Side-chain recognition between a minibinder and RuvC

One methionine stood out on the target, the crossover junction endodeoxyribonuclease RuvC from the Cyanobacteriota/Melainabacteria group: four side chains of an 82-residue minibinder converged on it. All structures and outcomes here were computed rather than measured, so every statement about binding is a prediction.

Target sequence: MRILGIDPGTATVGFGAIDLDERFEFKAVSFGTIKTKAGFPIAERLEMIYRDLQEILENLRPEVVAVEQLFAFRNVTTVISVSQARGVILLAAHQFGCPLFDYTPMVVKMAVTGYGKAEKREVQESVRDLLGLATIPRPDDAADALAIAICHAHHLEGRKI

Starting binder: NELVLHLAGLLSGYVRYKLRRHEKEPEARRALRDLDAAQARFLREMASGRIPAEEVFETFHDSARKILEKFERERAERLARQ

Modelled complex:
């Protein structure tokens, strides 16, 4: 099973794909970011996200998309822009025919580090270790997207218990 | 209580993933048995409804953490003797 994790944003969208076997062993397949141009109108930035995500979906052909659920932000402007990017991501995944799963930040942190209040750095270090990588995946948004994909893998294993 | 069950499942997945890489080693086999026992206790306590779900989870979480710490310690001690 191939799982695509997505870390939403308007300036940068992280993506990370893993392959999961029947023993719940997983390995990294692909990871990176979608970057949009600062200073461009939001509609153009959202179109860039949509087009790049369509290409990612067509190339990777995941069976599942996992996204971090929008959670309370301190800044209203950030909430609005992240929500707009999430809308584009949901639409693209739906049109591609991928089931989509949402996970809160606390749930992702628990799945990856065993602690729901883990710091960002701890999550990224655990992603490196769980995937057997020599260095933390770069850019940081890609590591965060891989964490979301790993969260879905552990969700699947946890349901069998 | 759905969140607590979900978090317990994710924590179990995380711990099992770390232990499976060493599943032929004696420390990991003991840790997996201890985790199975801790998880069974967690599920029984959740089903009983006698204790608030968050407290039942905190006990399971503390057990899982101690299981991993003990595994890592015992493994490191064994390898140091080789």
């Amino acid at each position: 099973m191939r799982i695509l994790g997505i870390d939403p944003g308007t300036a940068t969208v992280g993506f990370g794909a893993i392959d999961l076997d029947e023993r719940f062993e997983f390995k990294a397949v692909s990871f990176g970011t979608i970057k949009t141009k600062a200073g461009f109108p939001i509609a153009e930035r959202l179109e860039m996200i949509y087009r790049d995500l369509q290409e990612i979906l067509e190339n990777l052909r995941p069976e599942v998309v996992a996204v971090e659920q929008l959670f309370a932000f301190r800044n209203v402007t950030t909430v609005i822009s992240v929500s707009q990017a999430r809308g584009v991501i949901l639409l693209a995944a739906h049109q591609f025919g991928c089931p989509l799963f949402d996970y809160t930040p606390m749930v992702v942190k628990m799945a990856v580090t065993g602690y729901g209040k883990a710091e960002k750095r701890e999550v990224q270090e655990s992603v490196r270790d769980l995937l057997g990588l020599a260095t933390i995946p770069r850019p940081d948004d890609a590591a965060d997207a891989l964490a979301i994909a790993i969260c879905h893998a552990h969700h699947l294993e946890g349901r069998k218990i | 209580n759905e969140l607590v069950l979900h978090l317990a499942g994710l924590l179990s997945g995380y711990v099992r993933y770390k232990l499976r890489r060493h599943e032929k080693e004696p420390e990991a086999r003991r840790a997996l048995r201890d985790l199975d026992a801790a998880q069974a206790r967690f599920l029984r306590e959740m089903a009983s409804g006698r204790i608030p779900a968050e407290e039942v989870f905190e006990t399971f979480h503390d057990s899982a953490r101690k299981i991993l710490e003990k595994f890592e310690r015992e493994r490191a001690e064994r390898l140091a003797r080789q």

That residue, target Met110, met Leu7 and Leu11 from the binder's first helix and Phe57 and His61 from its third. The first helix supplied most of the other contacts. Each variant carried one substitution in the binder and was compared with the template, the best design up to that point.

1. In the model, p.Tyr14Phe left the interface about as strong as before. On the first helix, tyrosine had packed against target residues Ala111 to Gly114 and hydrogen-bonded to the Thr113 backbone. Phenylalanine lost that bond, kept the packing and added target Leu130, suggesting that the hydroxyl was dispensable. The template kept tyrosine.

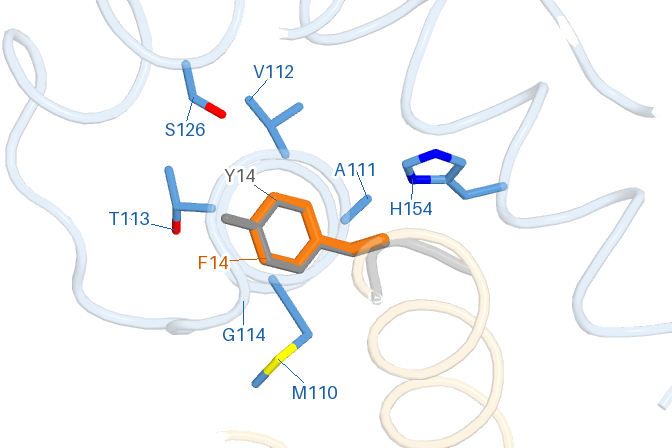
Binder p.Tyr14Phe, with the old side chain gray, the new one orange, and target residues including Ala111 to Gly114 blue. The close-ups each come from a single predicted structure, whose polar contacts are dashed; the discussion ignores those that don't recur across predictions.

2. The predicted interface of p.Arg21Lys was likely on a par with the template's. The hydrogen bond from this first-helix position moved from the backbone of target Leu130 to that of Asp129. Elsewhere, binder Leu43 gained contact with target Ile161, while binder Arg20 lost its salt bridge to target Glu25. Lysine seemed an adequate donor, but arginine stayed.

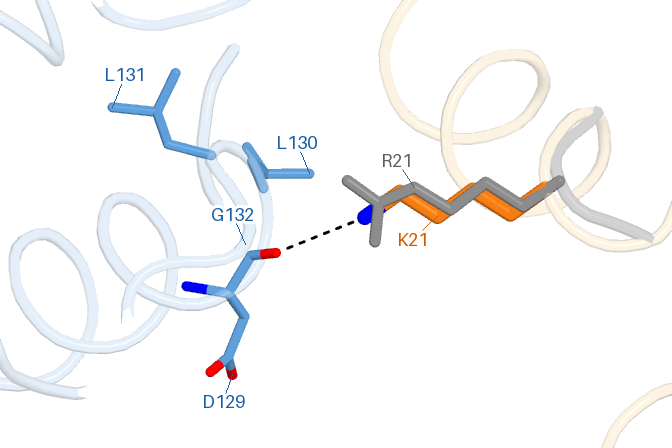
Binder p.Arg21Lys beside target Asp129, Leu130, Leu131 and Gly132.

3. With p.Arg21Met, predicted affinity fell sharply, and the variant was set aside. Arginine had bonded to the target's Leu130 backbone, whereas the methionine variant could not be placed reliably. Since lysine had been tolerated, the position probably needed a hydrogen-bond donor or positive charge, both suited to the carbonyls at a helix end.

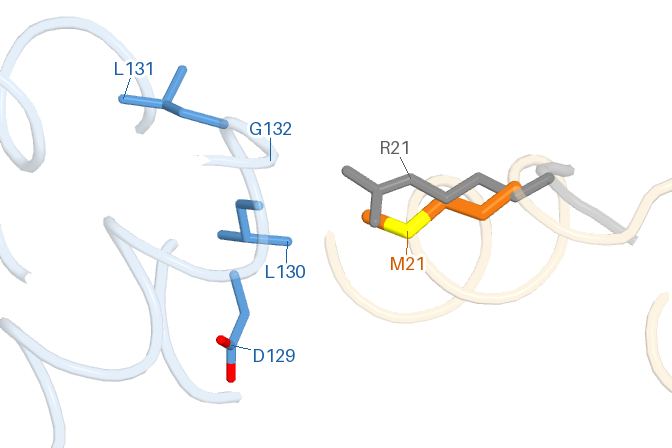
Binder p.Arg21Met with target residues Asp129 to Gly132.

4. The model indicated that p.Tyr14Asn greatly weakened the interface, so tyrosine remained. No dependable binding geometry emerged. Phenylalanine had sufficed here, which suggested that small, polar asparagine could not replace a ring lying across target Ala111 to Gly114.

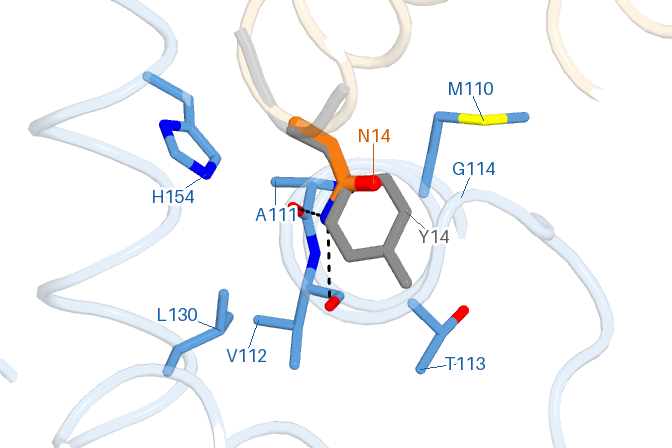
Binder p.Tyr14Asn near target Met110 to Gly114, Leu130 and His154.

5. The modelled interface of p.Tyr17Trp was likely worse than that of the template, which was retained. This first-helix tyrosine had rested against target Glu25, Phe26, Leu130 and His154 and bonded to the Leu130 backbone. The variant's placement was uncertain; the larger indole perhaps could not reproduce that fit and bond together.

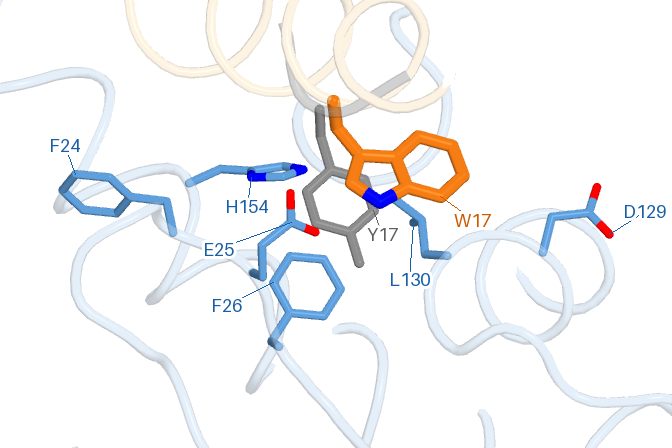
Binder p.Tyr17Trp among target Glu25, Phe26, Leu130 and His154.

6. With p.Gly13Gln, expected affinity stayed about where it was. Glycine, on the first helix, had only grazed target His154 and Glu157, while glutamine packed against both and Gly158. That gain may have been offset elsewhere, as binder Tyr17 lost its bond to target Leu130 and binder Gln39 left target Ile161. The template was unchanged.

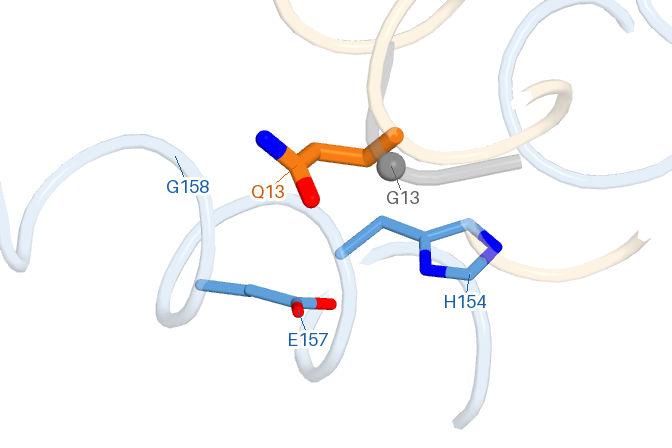
Binder p.Gly13Gln facing target His154, Glu157 and Gly158.

7. According to the model, p.Gly9Met severely weakened the interface, and it was dropped. This first-helix glycine had lain just within reach of target His154 and Gly158. The variant had no convincing bound arrangement, possibly because the two helices approached too closely to admit a long side chain.

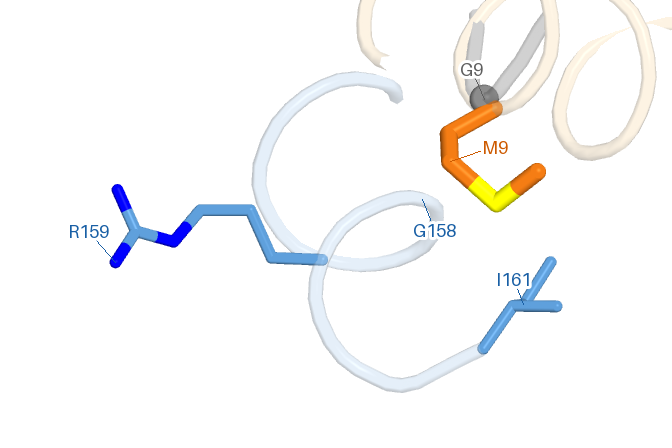
Binder p.Gly9Met laid onto the template's pose, with target Gly158, Arg159 and Ile161.

8. For p.Leu7Ile, the computed interface was likely far poorer than the template's, so leucine stayed. It had packed from the first helix against target Val107 and Met110, and its isomer yielded no trustworthy complex. With hydrophobicity nearly unchanged, the probable cause was shape, since isoleucine branches closer to the backbone.

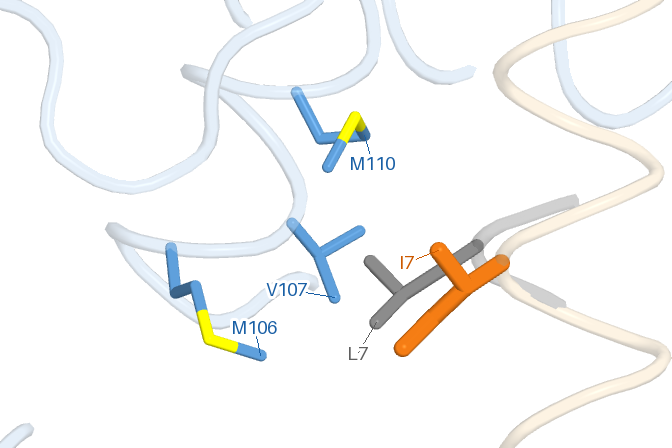
Binder p.Leu7Ile beside target Met106, Val107 and Met110.

9. With p.Arg65His, predicted affinity rose. Arginine, on the third helix, had made no lasting target contact. Histidine packed against target Gly114 and Tyr115, hydrogen-bonding to the Gly114 backbone and to Tyr115, and binder His61 also gained contact with Tyr115. A compact polar ring apparently suited this loop better than a long, flexible chain. The variant became the template.

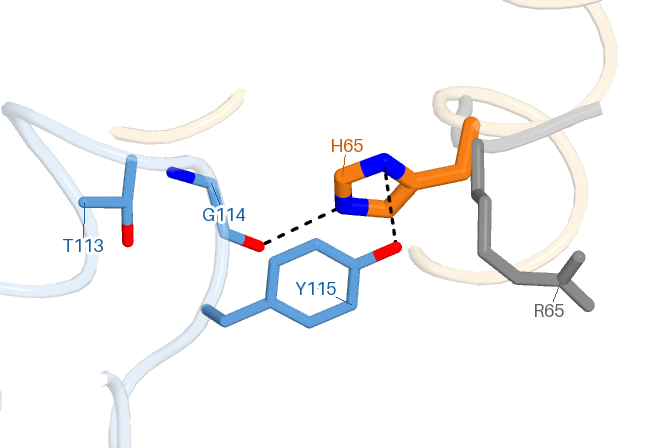
Binder p.Arg65His with target Thr113, Gly114 and Tyr115.

10. The model gave p.Arg20Ile a much weaker interface, and it was discarded. In the template, this first-helix arginine formed salt bridges with target Glu25 and Glu157 and bonded to the backbone of target Arg23 and Phe24. An isoleucine side chain could supply none of these, which plausibly explained why the variant found no well-defined position.

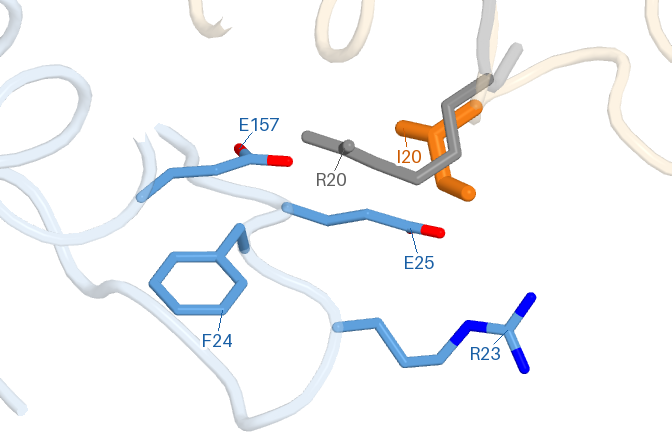
Binder p.Arg20Ile among target Arg23, Phe24, Glu25 and Glu157.

11. The predicted interface of p.Leu11Ala was likely far worse than the template's. Leucine had reached from the first helix to target Met110 and Gly114, while the variant's binding mode was unresolved. A methyl group was probably too short to cover that surface, and leucine was kept.

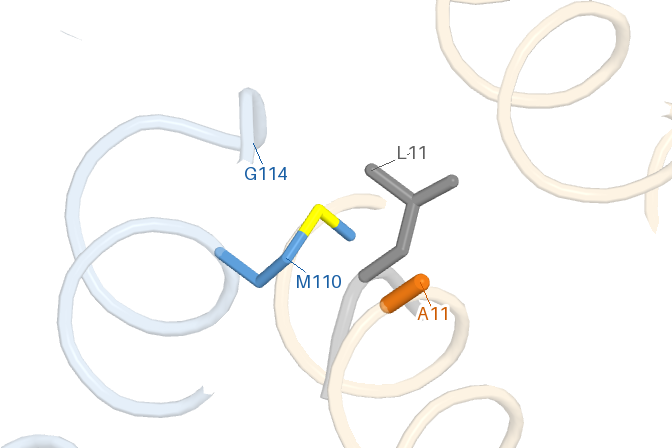
Binder p.Leu11Ala opposite target Met110 and Gly114.

12. With p.Gly13Ala, computed affinity increased. Alanine turned glycine's glancing approach to target His154 and Glu157 into packing, without the losses seen with glutamine. Its methyl group may have filled a small gap and also steadied the first helix. The substitution joined His65 in the template.

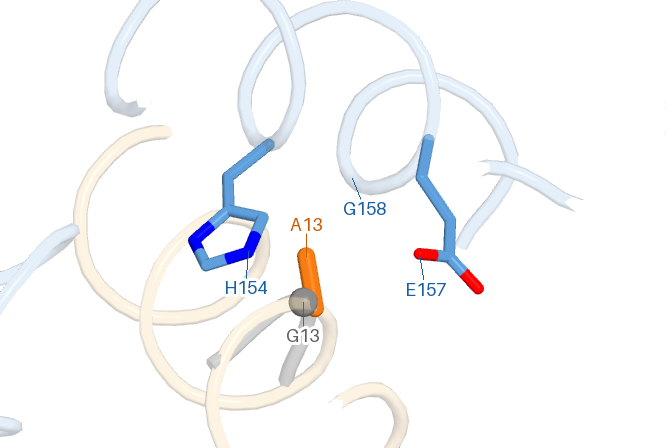
Binder p.Gly13Ala facing target His154, Glu157 and Gly158.

13. In the model, p.Arg16Gln weakened the interface greatly, and arginine was retained. Both side chains merely brushed target Glu157 from the first helix, so the contacts did not explain the result. Loss of longer-range attraction to that acidic residue was one possibility.

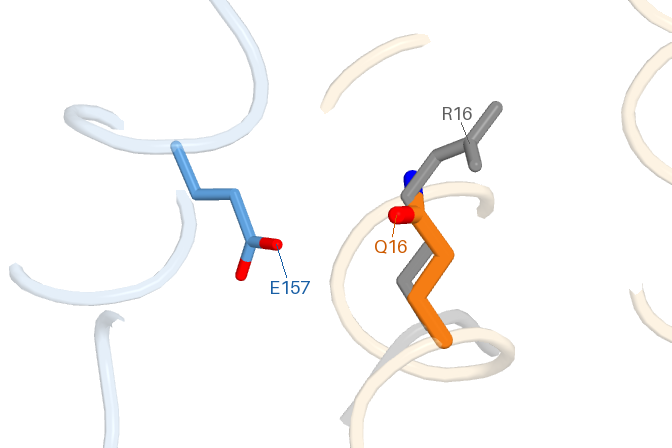
Binder p.Arg16Gln near target Glu157.

14. The modelled interface of p.Ala13Leu was likely much poorer than the template's, so alanine stayed. Leucine still met target His154 and Glu157, but binder His6 lost its packing on target Tyr103 and its bond to target His155, and binder Leu10 also parted from His155. Because glutamine had been tolerated earlier, leucine's branched, nonpolar bulk, more than its length, may have displaced the helix.

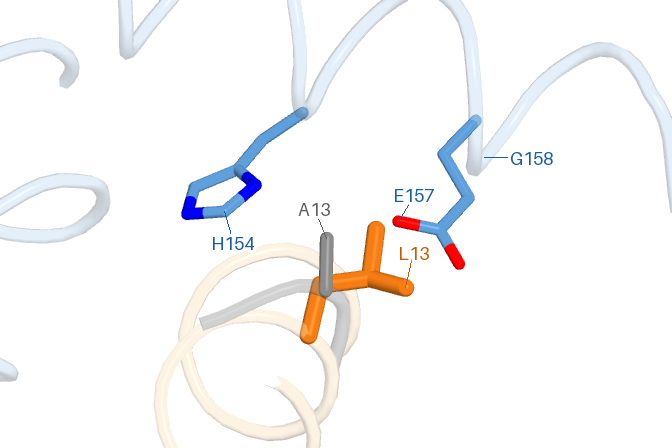
Binder p.Ala13Leu facing target His154, Glu157 and Gly158.

15. With p.Tyr14Phe, now made alongside Ala13 and His65, predicted affinity rose. Both rings packed against target Ala111 to Gly114, Leu130 and His154, and only the bond to the Thr113 backbone disappeared. The hydroxyl may have been costly to bury in this template, although the contacts did not show why a previously neutral substitution now helped. Phenylalanine was carried forward.

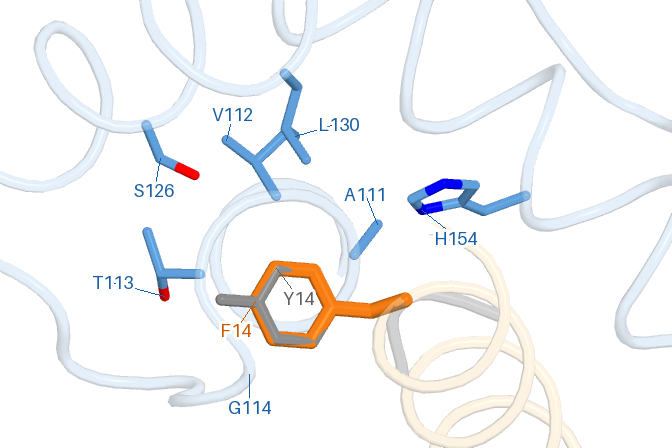
Binder p.Tyr14Phe among target Ala111 to Gly114, Leu130 and His154.

16. The model found that p.Ala8Lys left the interface's strength essentially intact. Alanine, on the first helix, had scarcely reached target Ile161. Lysine bonded to that residue's backbone, but binder Gln39 lost its packing there, in what seemed an even exchange. The template kept alanine.

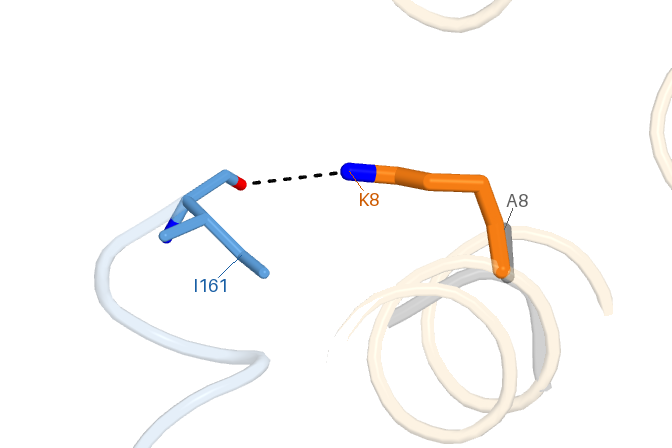
Binder p.Ala8Lys beside target Ile161.

17. For p.Leu11Tyr, the computed interface was likely far worse than the template's, and leucine remained. Tyrosine still contacted target Met110 and Gly114, but binder His65 lost its packing on Gly114 and its hydrogen bonds to target Gly114 and Tyr115. The larger ring probably crowded the histidine; together with the alanine result, this implied a narrow size preference.

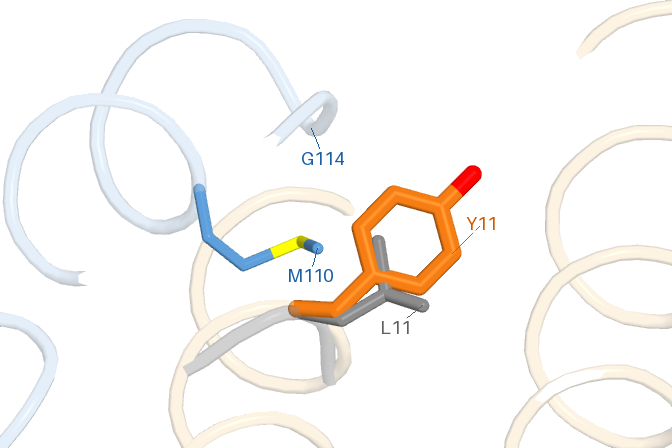
Binder p.Leu11Tyr opposite target Met110 and Gly114.

The best design combined p.Gly13Ala, p.Tyr14Phe and p.Arg65His. It was predicted to bind far better than the starting binder, and its interface was modelled with confidence.

Final binder: NELVLHLAGLLSAFVRYKLRRHEKEPEARRALRDLDAAQARFLREMASGRIPAEEVFETFHDSAHKILEKFERERAERLARQ

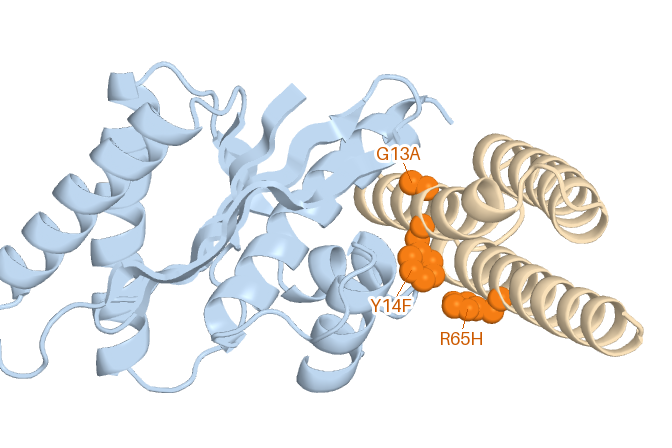
The final complex, with the target pale blue, the binder pale orange, and the side chains that differ from the start as orange spheres.

Overall, the predictions favored a closely fitted hydrophobic face on the binder's first helix: leucines at positions 7 and 11 against target Met110, alanine at 13 against target His154 and Glu157, and an aromatic ring at 14, ultimately phenylalanine, across target Ala111 to Gly114. Binder Leu3, His6, Leu10, Phe57 and His61 extended the interface but were never varied.

Around that face, they favored tyrosine at binder position 17, arginines at 16 and 20 near the target's acidic residues, a positively charged donor at 21 for the target backbone, and histidine at 65 for the target's Gly114 and Tyr115. They disfavored removing those positive charges, shrinking positions 11 or 14, and altering the branching at 7. Added bulk also fared poorly in the model as methionine at 9, tyrosine at 11, leucine at 13 or tryptophan at 17.